Shaping a nanobody to an ASCH domain

How does a protein grip a surface with few large hydrophobic side chains? This site, on an ASCH domain-containing protein from a Chloroflexota bacterium, mixes arginines and histidines with small residues and exposed backbone. A binder must replace the hydrogen bonds these groups make with water while fitting closely around them.

Target: MTSVTEGSMEKLVLAITAEHADALLDGTRAADHRTSPPAHLPAKAYLAVVGTGTVVGECVLGERSGRTKAGWTLPVTKARRYKRPRPVADFGLQKIPRSFRYV

Starting nanobody: QVQLQESGGGLVQPGGSLRLSCAASGSISGILAMGWYRQPPGKQREWVATIFIDGKTIYADSVKGRFAISRDNAKNTVYLQMNDLKPEDTAVYYCNAEEPDPNSWGQGTQVTVSS

Predicted starting complex, target first:
């Protein structure tokens, strides 16, 4: 009852800085850190770069994997950079969310 | 701020095993996860495995079932047990500490799998 299988993985747009998106997509980080994690994990995450209105790639956010004073750590796998940035509107949103938004 | 020292690299024949170690020191209280990355000759650095502070592990598909990451909390040391090594595992292996910002990296240890 905790496993996400068989094509029902939820999807979200994740607000992220360009530097963090590059780290995840270039494979120099394996986690996303944030104070208020999404409630339904694992989830497919579209990486929306703050200030640009664009989504530059995607990954899978895993179940919460640790808690610190600064918040929660979410494992990241399957990171893939898009050939071209895509407008956030392609994902059903008018603007990049403050932290994340299910779509 | 965090110092990372890798060891255990070397030359090994295909099918062989190696165990890499990474000792963490310095300002280690902010570490969220530790892991291994590798850079094959002429290629970009790629993620290999990560262990999180709650003990959860994740692996790249190319090493799943052959590599095992583990941690000795008393020594602040992370290990990468590499079994059934193949020529494509040849790379410089880097230890990494995930921190809020920035990450810390070791200097790397060479692993060469060759007949």
């Amino acid at each position: 009852m905790t496993s996400v299988t068989e094509g029902s993985m939820e999807k979200l747009v994740l607000a992220i800085t360009a530097e963090h998106a590059d780290a995840l997509l270039d494979g120099t980080r394996a986690a996303d850190h944030r104070t208020s994690p999404p409630a339904h994990l694992p989830a497919k995450a579209y990486l929306a770069v703050v200030g640009t209105g664009t989504v530059v790639g995607e990954c899978v956010l895993g179940e919460r994997s640790g808690r610190t004073k600064a918040g929660w750590t979410l494992p990241v796998t399957k990171a893939r950079r898009y050939k071209r940035p895509r407008p956030v509107a392609d994902f059903g949103l008018q603007k990049i969310p403050r932290s994340f938004r299910y779509v | 701020q965090v110092q990372l020292q890798e060891s255990g690299g070397g030359l090994v024949q295909p099918g062989g095993s190696l165990r890499l170690s990474c000792a963490a020191s310095g300002s280690i209280s902010g570490i969220l996860a530790m892991g291994w990355y590798r850079q094959p000759p002429g290629k970009q650095r790629e993620w290999v495995a990560t262990i999180f502070i709650d003990g959860k592990t994740i692996y790249a598909d190319s090493v799943k079932g052959r590599f095992a990451i583990s941690r000795d909390n008393a020594k602040n040391t992370v290990y990468l047990q590499m079994n059934d090594l193949k020529p494509e595992d040849t790379a410089v292996y880097y230890c990494n500490a995930e921190e809020p910002d920035p990450n810390s990296w070791g200097q790397g240890t060479q692993v060469t799998v060759s007949s």

All structures here are computed, and so is every verdict on whether a mutation strengthens, weakens or preserves binding. Numbering is sequential along each chain, without an antibody scheme. Mutated positions belong to the binder, and each design is built from and compared with the reference, the best design so far.

Design 1. Is complex formation favoured or disfavoured by G to D at position 30 and L to A at 32? In CDR1, G30 has no steady contact, while L32 rests on target H33 and T68.

Result: Predicted to be strongly favoured; both mutations are kept. D30 grazes target T68 and A32 meets target T73. The smaller alanine may let the loop settle more comfortably, though neither mutation is tested alone.

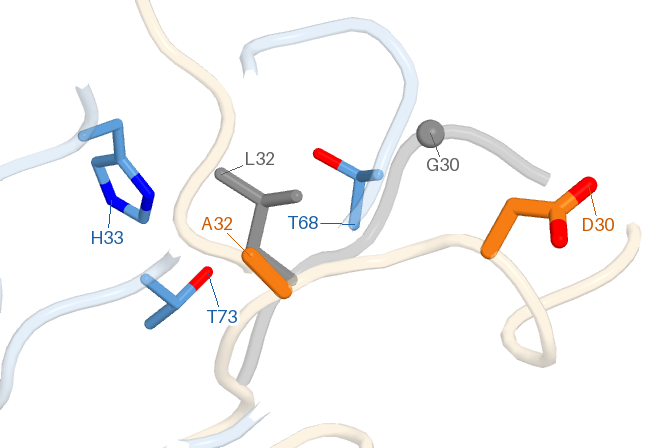
L to A at 32 and G to D at 30 near target H33, T68 and T73, with old side chains gray, new ones orange and target residues blue. The close-ups each come from a single predicted structure, whose polar contacts are dashed; only those that persist from model to model count as bonds in the text.

Design 2. Are K to N at position 56 and N to A at 103 expected to enhance or reduce affinity? K56, in CDR2, hydrogen-bonds to target S65; N103, in CDR3, bonds to target R29 and the T28 backbone.

Result: Expected to be enhancing; both are carried forward. N56 keeps the serine bond, binder D54 gains contact with target G66, and A103 loses its partners. Removing a positive charge near target arginines may help, but the contacts do not clearly explain the gain.

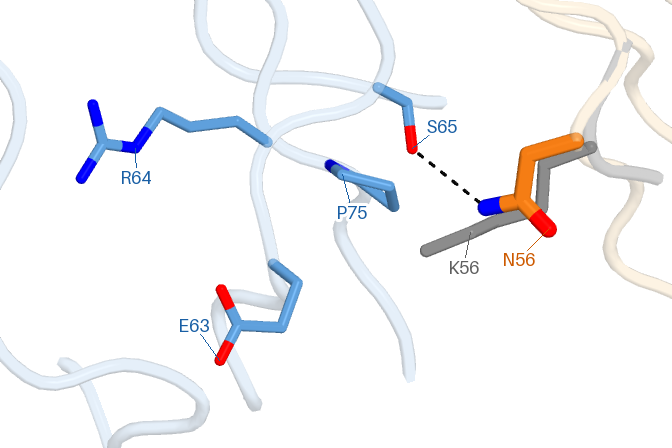
K to N at 56 beside target R64, S65 and P75.

Design 3. Is it harmful or helpful to combine D to Y at position 30, I to M at 53, D to G at 54 and N to Y at 56? D30 brushes target T68, while the three CDR2 residues line target S65 and G66.

Result: Very harmful, by prediction. No reliable binding arrangement emerges. Remodelling CDR2 may spoil its fit along this strand, but blame cannot be divided.

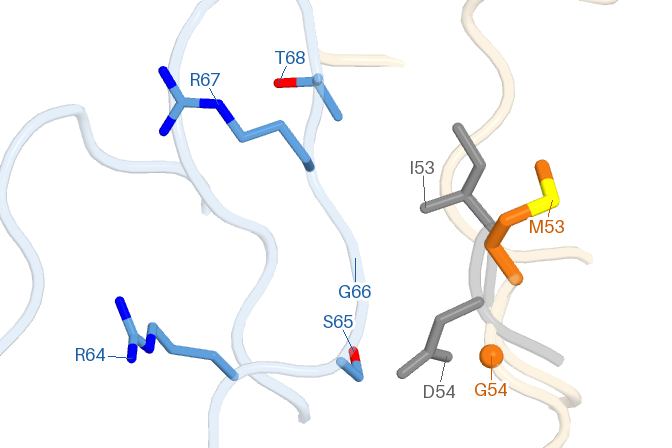
I to M at 53 and D to G at 54 near target S65 and G66.

Design 4. How do A to L at position 32 and F to T at 52 affect the binder? A32 lightly touches target H33, T68 and T73; F52, in CDR2, covers target S65, T73 and P75.

Result: It probably falls far below the reference, with no dependable placement. The starting design docks with leucine at 32, so suspicion falls more on threonine, which cannot cover what a ring does.

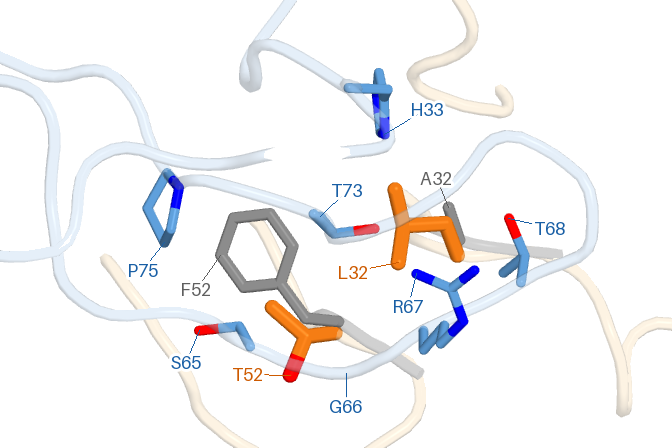
F to T at 52 and A to L at 32, laid onto the earlier pose near target H33, T73 and P75.

Design 5. Do A to R at position 32 and D to G at 54 favour or disfavour the complex? A32 skims target H33, T68 and T73, and D54 lies against target S65 and G66.

Result: Heavily disfavoured in the model, which leaves the pose uncertain. Arginine may crowd a basic surface, and glycine may loosen CDR2.

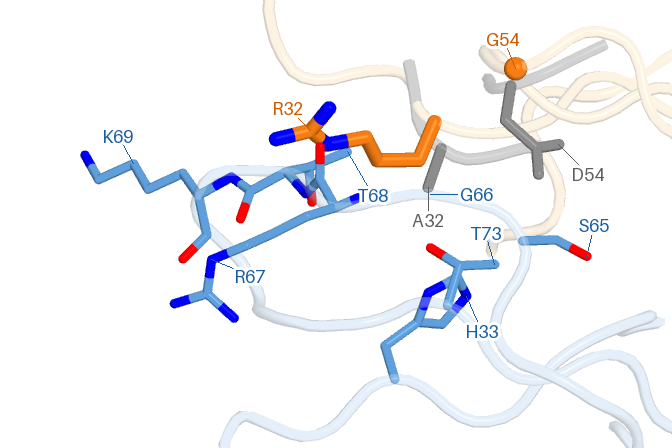
A to R at 32 and D to G at 54, laid onto the earlier pose near target H33, S65 and T68.

Design 6. Should F to I at position 52 and D to R at 54 raise or lower affinity? F52 spans target S65, T73 and P75, with D54 alongside on target S65 and G66.

Result: Expected to lower it sharply; no convincing complex forms. Losing the flat ring and placing a positive charge near target R64 and R67 are both plausible causes.

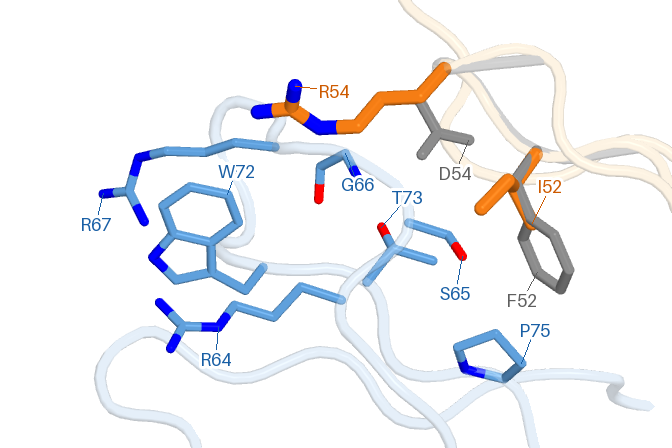
F to I at 52 and D to R at 54, laid onto the earlier pose near target R64, S65, R67 and P75.

Design 7. Are I to M at position 58, P to F at 100, P to K at 102 and A to N at 103 harmful or helpful? I58, in CDR2, grazes target A30, P75, V76 and T77; the three CDR3 residues have no lasting contacts.

Result: Predicted to be helpful; this becomes the reference. M58 settles on target P75, and F100 lies across target H33, R34, T35, A70 and G71. The backbones of F100 and K102 bond to target R29, and N103 regains its original bonds. Replacing the prolines plausibly lets CDR3 reshape and bury a ring, although credit belongs to the set.

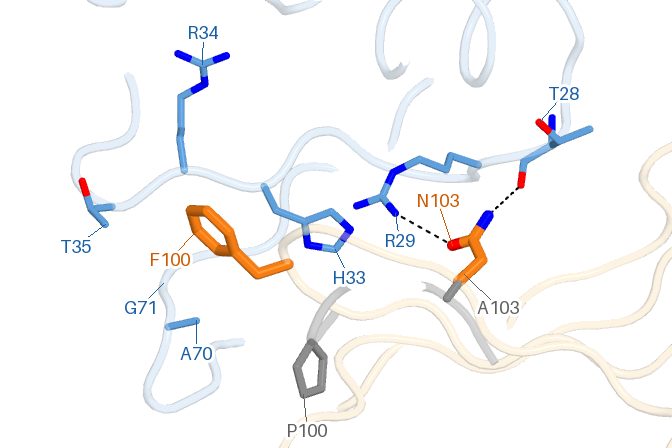
P to F at 100 and A to N at 103 near target T28, R29, H33 and A70, with the old binder laid onto the new pose.

Design 8. How does the binder fare with S to E at position 29 and E to Y at 98? S29, in CDR1, brushes target T68. E98, in CDR3, forms a salt bridge with target R29 and hydrogen bonds to target H33 and the A30 and A31 backbone.

Result: It probably underperforms the reference badly, and its position is unresolved. Tyrosine likely cannot replace a carboxylate serving so many partners.

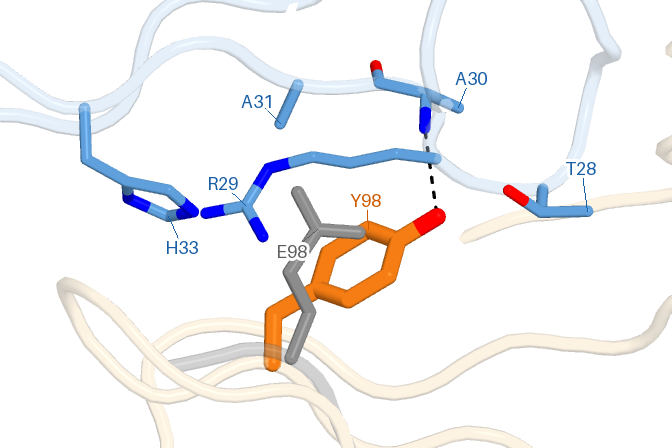
E to Y at 98 among target R29, A30, A31 and H33.

Design 9. Is association favoured or disfavoured by D to S at position 30 and E to W at 98? D30 only skirts target T68, whereas E98 ties together target R29, A30, A31 and H33.

Result: Predicted to be strongly disfavoured, without a trustworthy pose. A bulky, neutral indole in that polar niche seems the likelier cause.

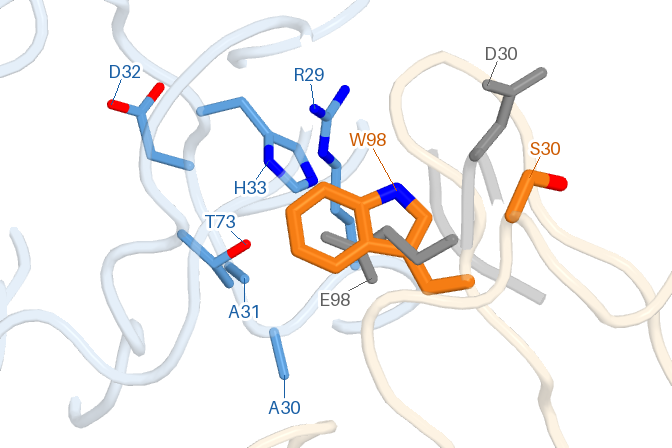
E to W at 98 and D to S at 30, with target R29, A30, A31 and H33.

Design 10. Are F to Y at position 52, D to N at 54, E to N at 99 and F to W at 100 affinity-enhancing or affinity-reducing? F52 covers target A30, S65, T73 and P75; D54 touches target S65; E99's backbone bonds to target R29; F100 spans target H33 to T35, A70 and G71.

Result: Expected to be reducing. Y52 and N54 add hydrogen bonds to the target backbone and N99 keeps its bond, but W100 packs against only target H33 and A70. The lost packing may outweigh the added bonds.

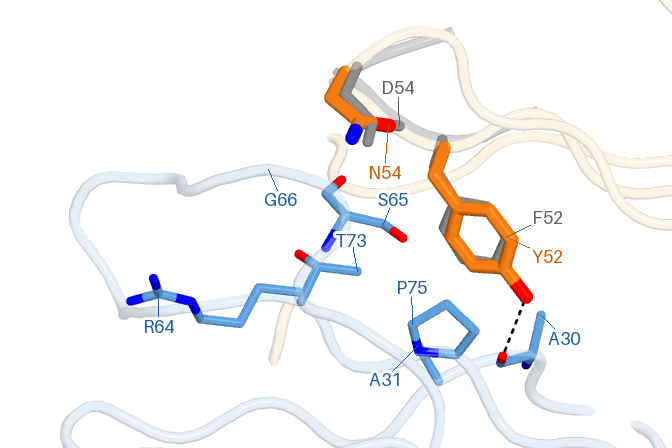
F to Y at 52 and D to N at 54 near target A30, S65 and P75.

Design 11. Do E to Q at position 99 and F to V at 100 harm or help? Both old residues bond to target R29 through their backbones, and F100 also fills the patch between target H33 and G71.

Result: They harm, the model suggests. Both bonds survive, but V100 no longer reaches target R34, T35 or G71, and binder K102 releases target R29. Valine is probably too short; the lost charge at 99 may also matter.

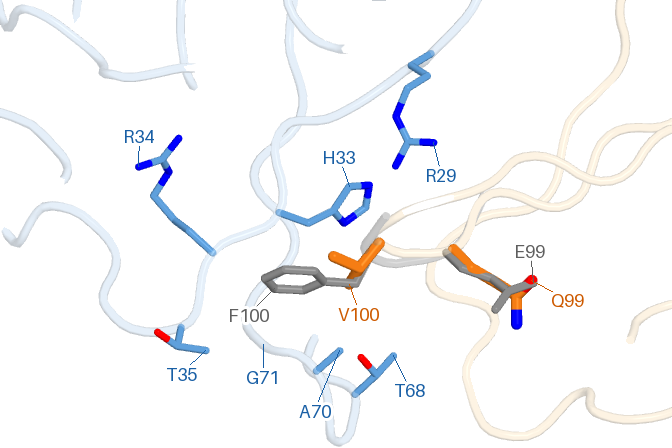
F to V at 100 and E to Q at 99 near target R29, H33 and A70.

Design 12. How does pairing D to N at position 54 with E to W at 98 compare with the reference? D54 rests on target S65, and E98 pairs with target R29.

Result: It probably performs far worse, with no credible docking. Since N54 allows a pose in design 10, tryptophan is the main suspect.

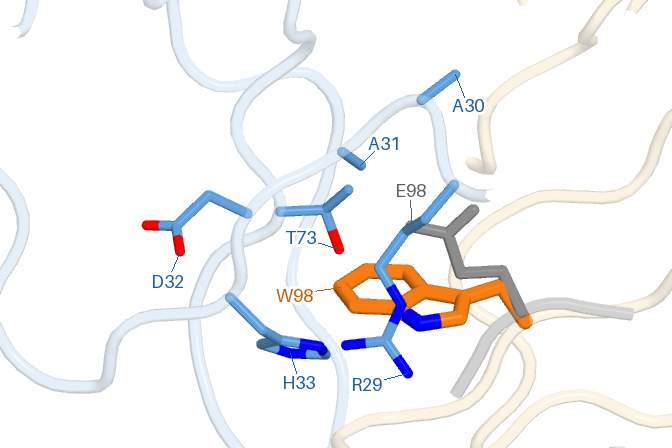
E to W at 98 near target R29, A31 and H33.

Design 13. Is the complex favoured or disfavoured by I to Y at position 53 and F to M at 100? I53 touches target G66, and F100 occupies the patch around target H33 and A70.

Result: Greatly disfavoured, by prediction. M100 retains most of the packing, Y53 moves onto target R67 and T68, and binder E98 loses its salt bridge. The larger residue at 53 may shift the binder, disturbing that charge pair.

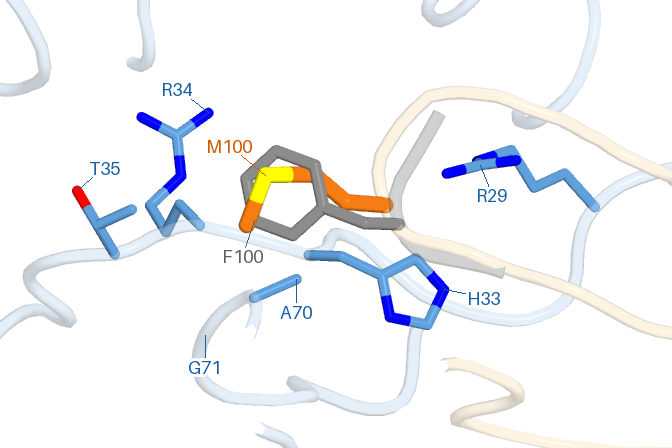
F to M at 100 against target H33, R34, T35 and A70.

Design 14. Will D to N at position 30 and E to N at 98 enhance or reduce affinity? D30 is barely in contact with target T68; E98 engages target R29, A30, A31 and H33.

Result: Expected to reduce it severely, leaving placement uncertain. Polarity alone seems insufficient at 98, as asparagine lacks glutamate's reach and charge.

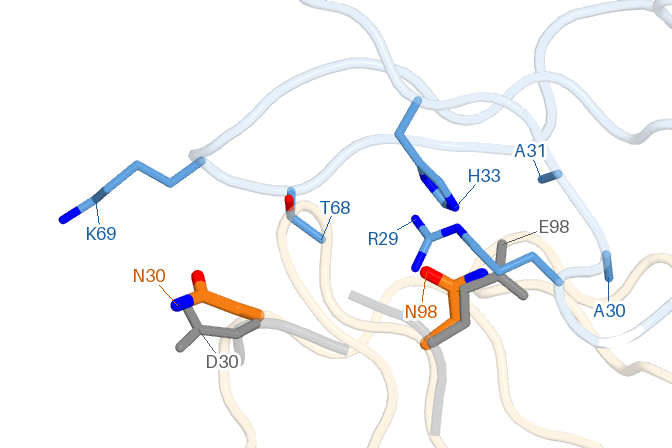
E to N at 98 and D to N at 30, laid onto the earlier pose near target R29, H33 and T68.

Design 15. Are A to Y at position 32 and D to N at 101 harmful or helpful? A32 sits lightly by target H33, T68 and T73, and D101, in CDR3, makes a backbone hydrogen bond with target H20.

Result: Predicted to be very harmful. Y32 bonds to target R29 and presses on target H33 and T73, while binder E98 loses its salt bridge and N101 only grazes the target. Tyrosine may be displacing the glutamate from its partners.

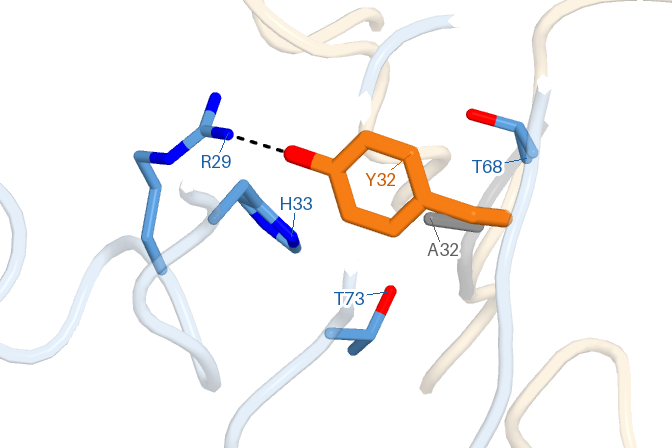
A to Y at 32 near target R29, H33 and T73.

Design 16. How does the binder fare with D to E at position 30, F to L at 52, E to K at 98 and F to L at 100? D30 brushes target T68, the rings cover the patches around target P75 and A70, and E98 bridges to target R29.

Result: It probably trails the reference by far, with no reliable pose. Lysine would likely repel target R29, and both rings are lost too, so the causes are entangled.

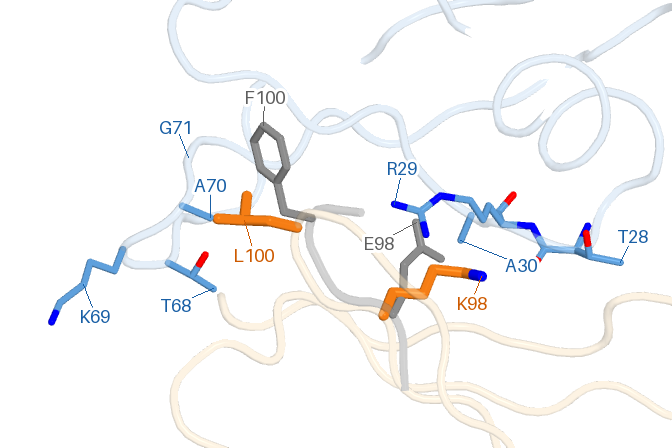
F to L at 100 and E to K at 98, laid onto the earlier pose near target R29, A30 and A70.

The best overall is design 7, predicted to bind far better than the start, with a confidently modelled interface. It carries D30, A32, N56, M58, F100 and K102, with N103 restored.

Final nanobody: QVQLQESGGGLVQPGGSLRLSCAASGSISDIAAMGWYRQPPGKQREWVATIFIDGNTMYADSVKGRFAISRDNAKNTVYLQMNDLKPEDTAVYYCNAEEFDKNSWGQGTQVTVSS

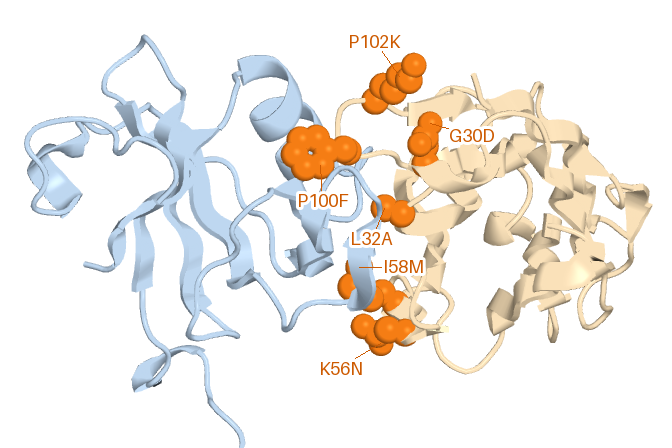
The final complex, with the target pale blue, the binder pale orange and side chains that differ from the start as orange spheres.

What does this target want? The predictions favour glutamate at binder position 98, pairing with target R29 and bonding to the neighbouring backbone, supported by CDR3 backbone bonds to the same arginine. They favour phenylalanine at 52, over target T73 and P75, and at 100, between target H33 and G71. Around these anchors, they favour a small residue at 32, isoleucine at 53, and aspartate at 54 and asparagine at 56 beside target S65. Because mutations come in groups, these preferences are inferences. They argue against replacing E98, removing either ring, crowding position 32, or gaining hydrogen bonds at the expense of packing and the salt bridge.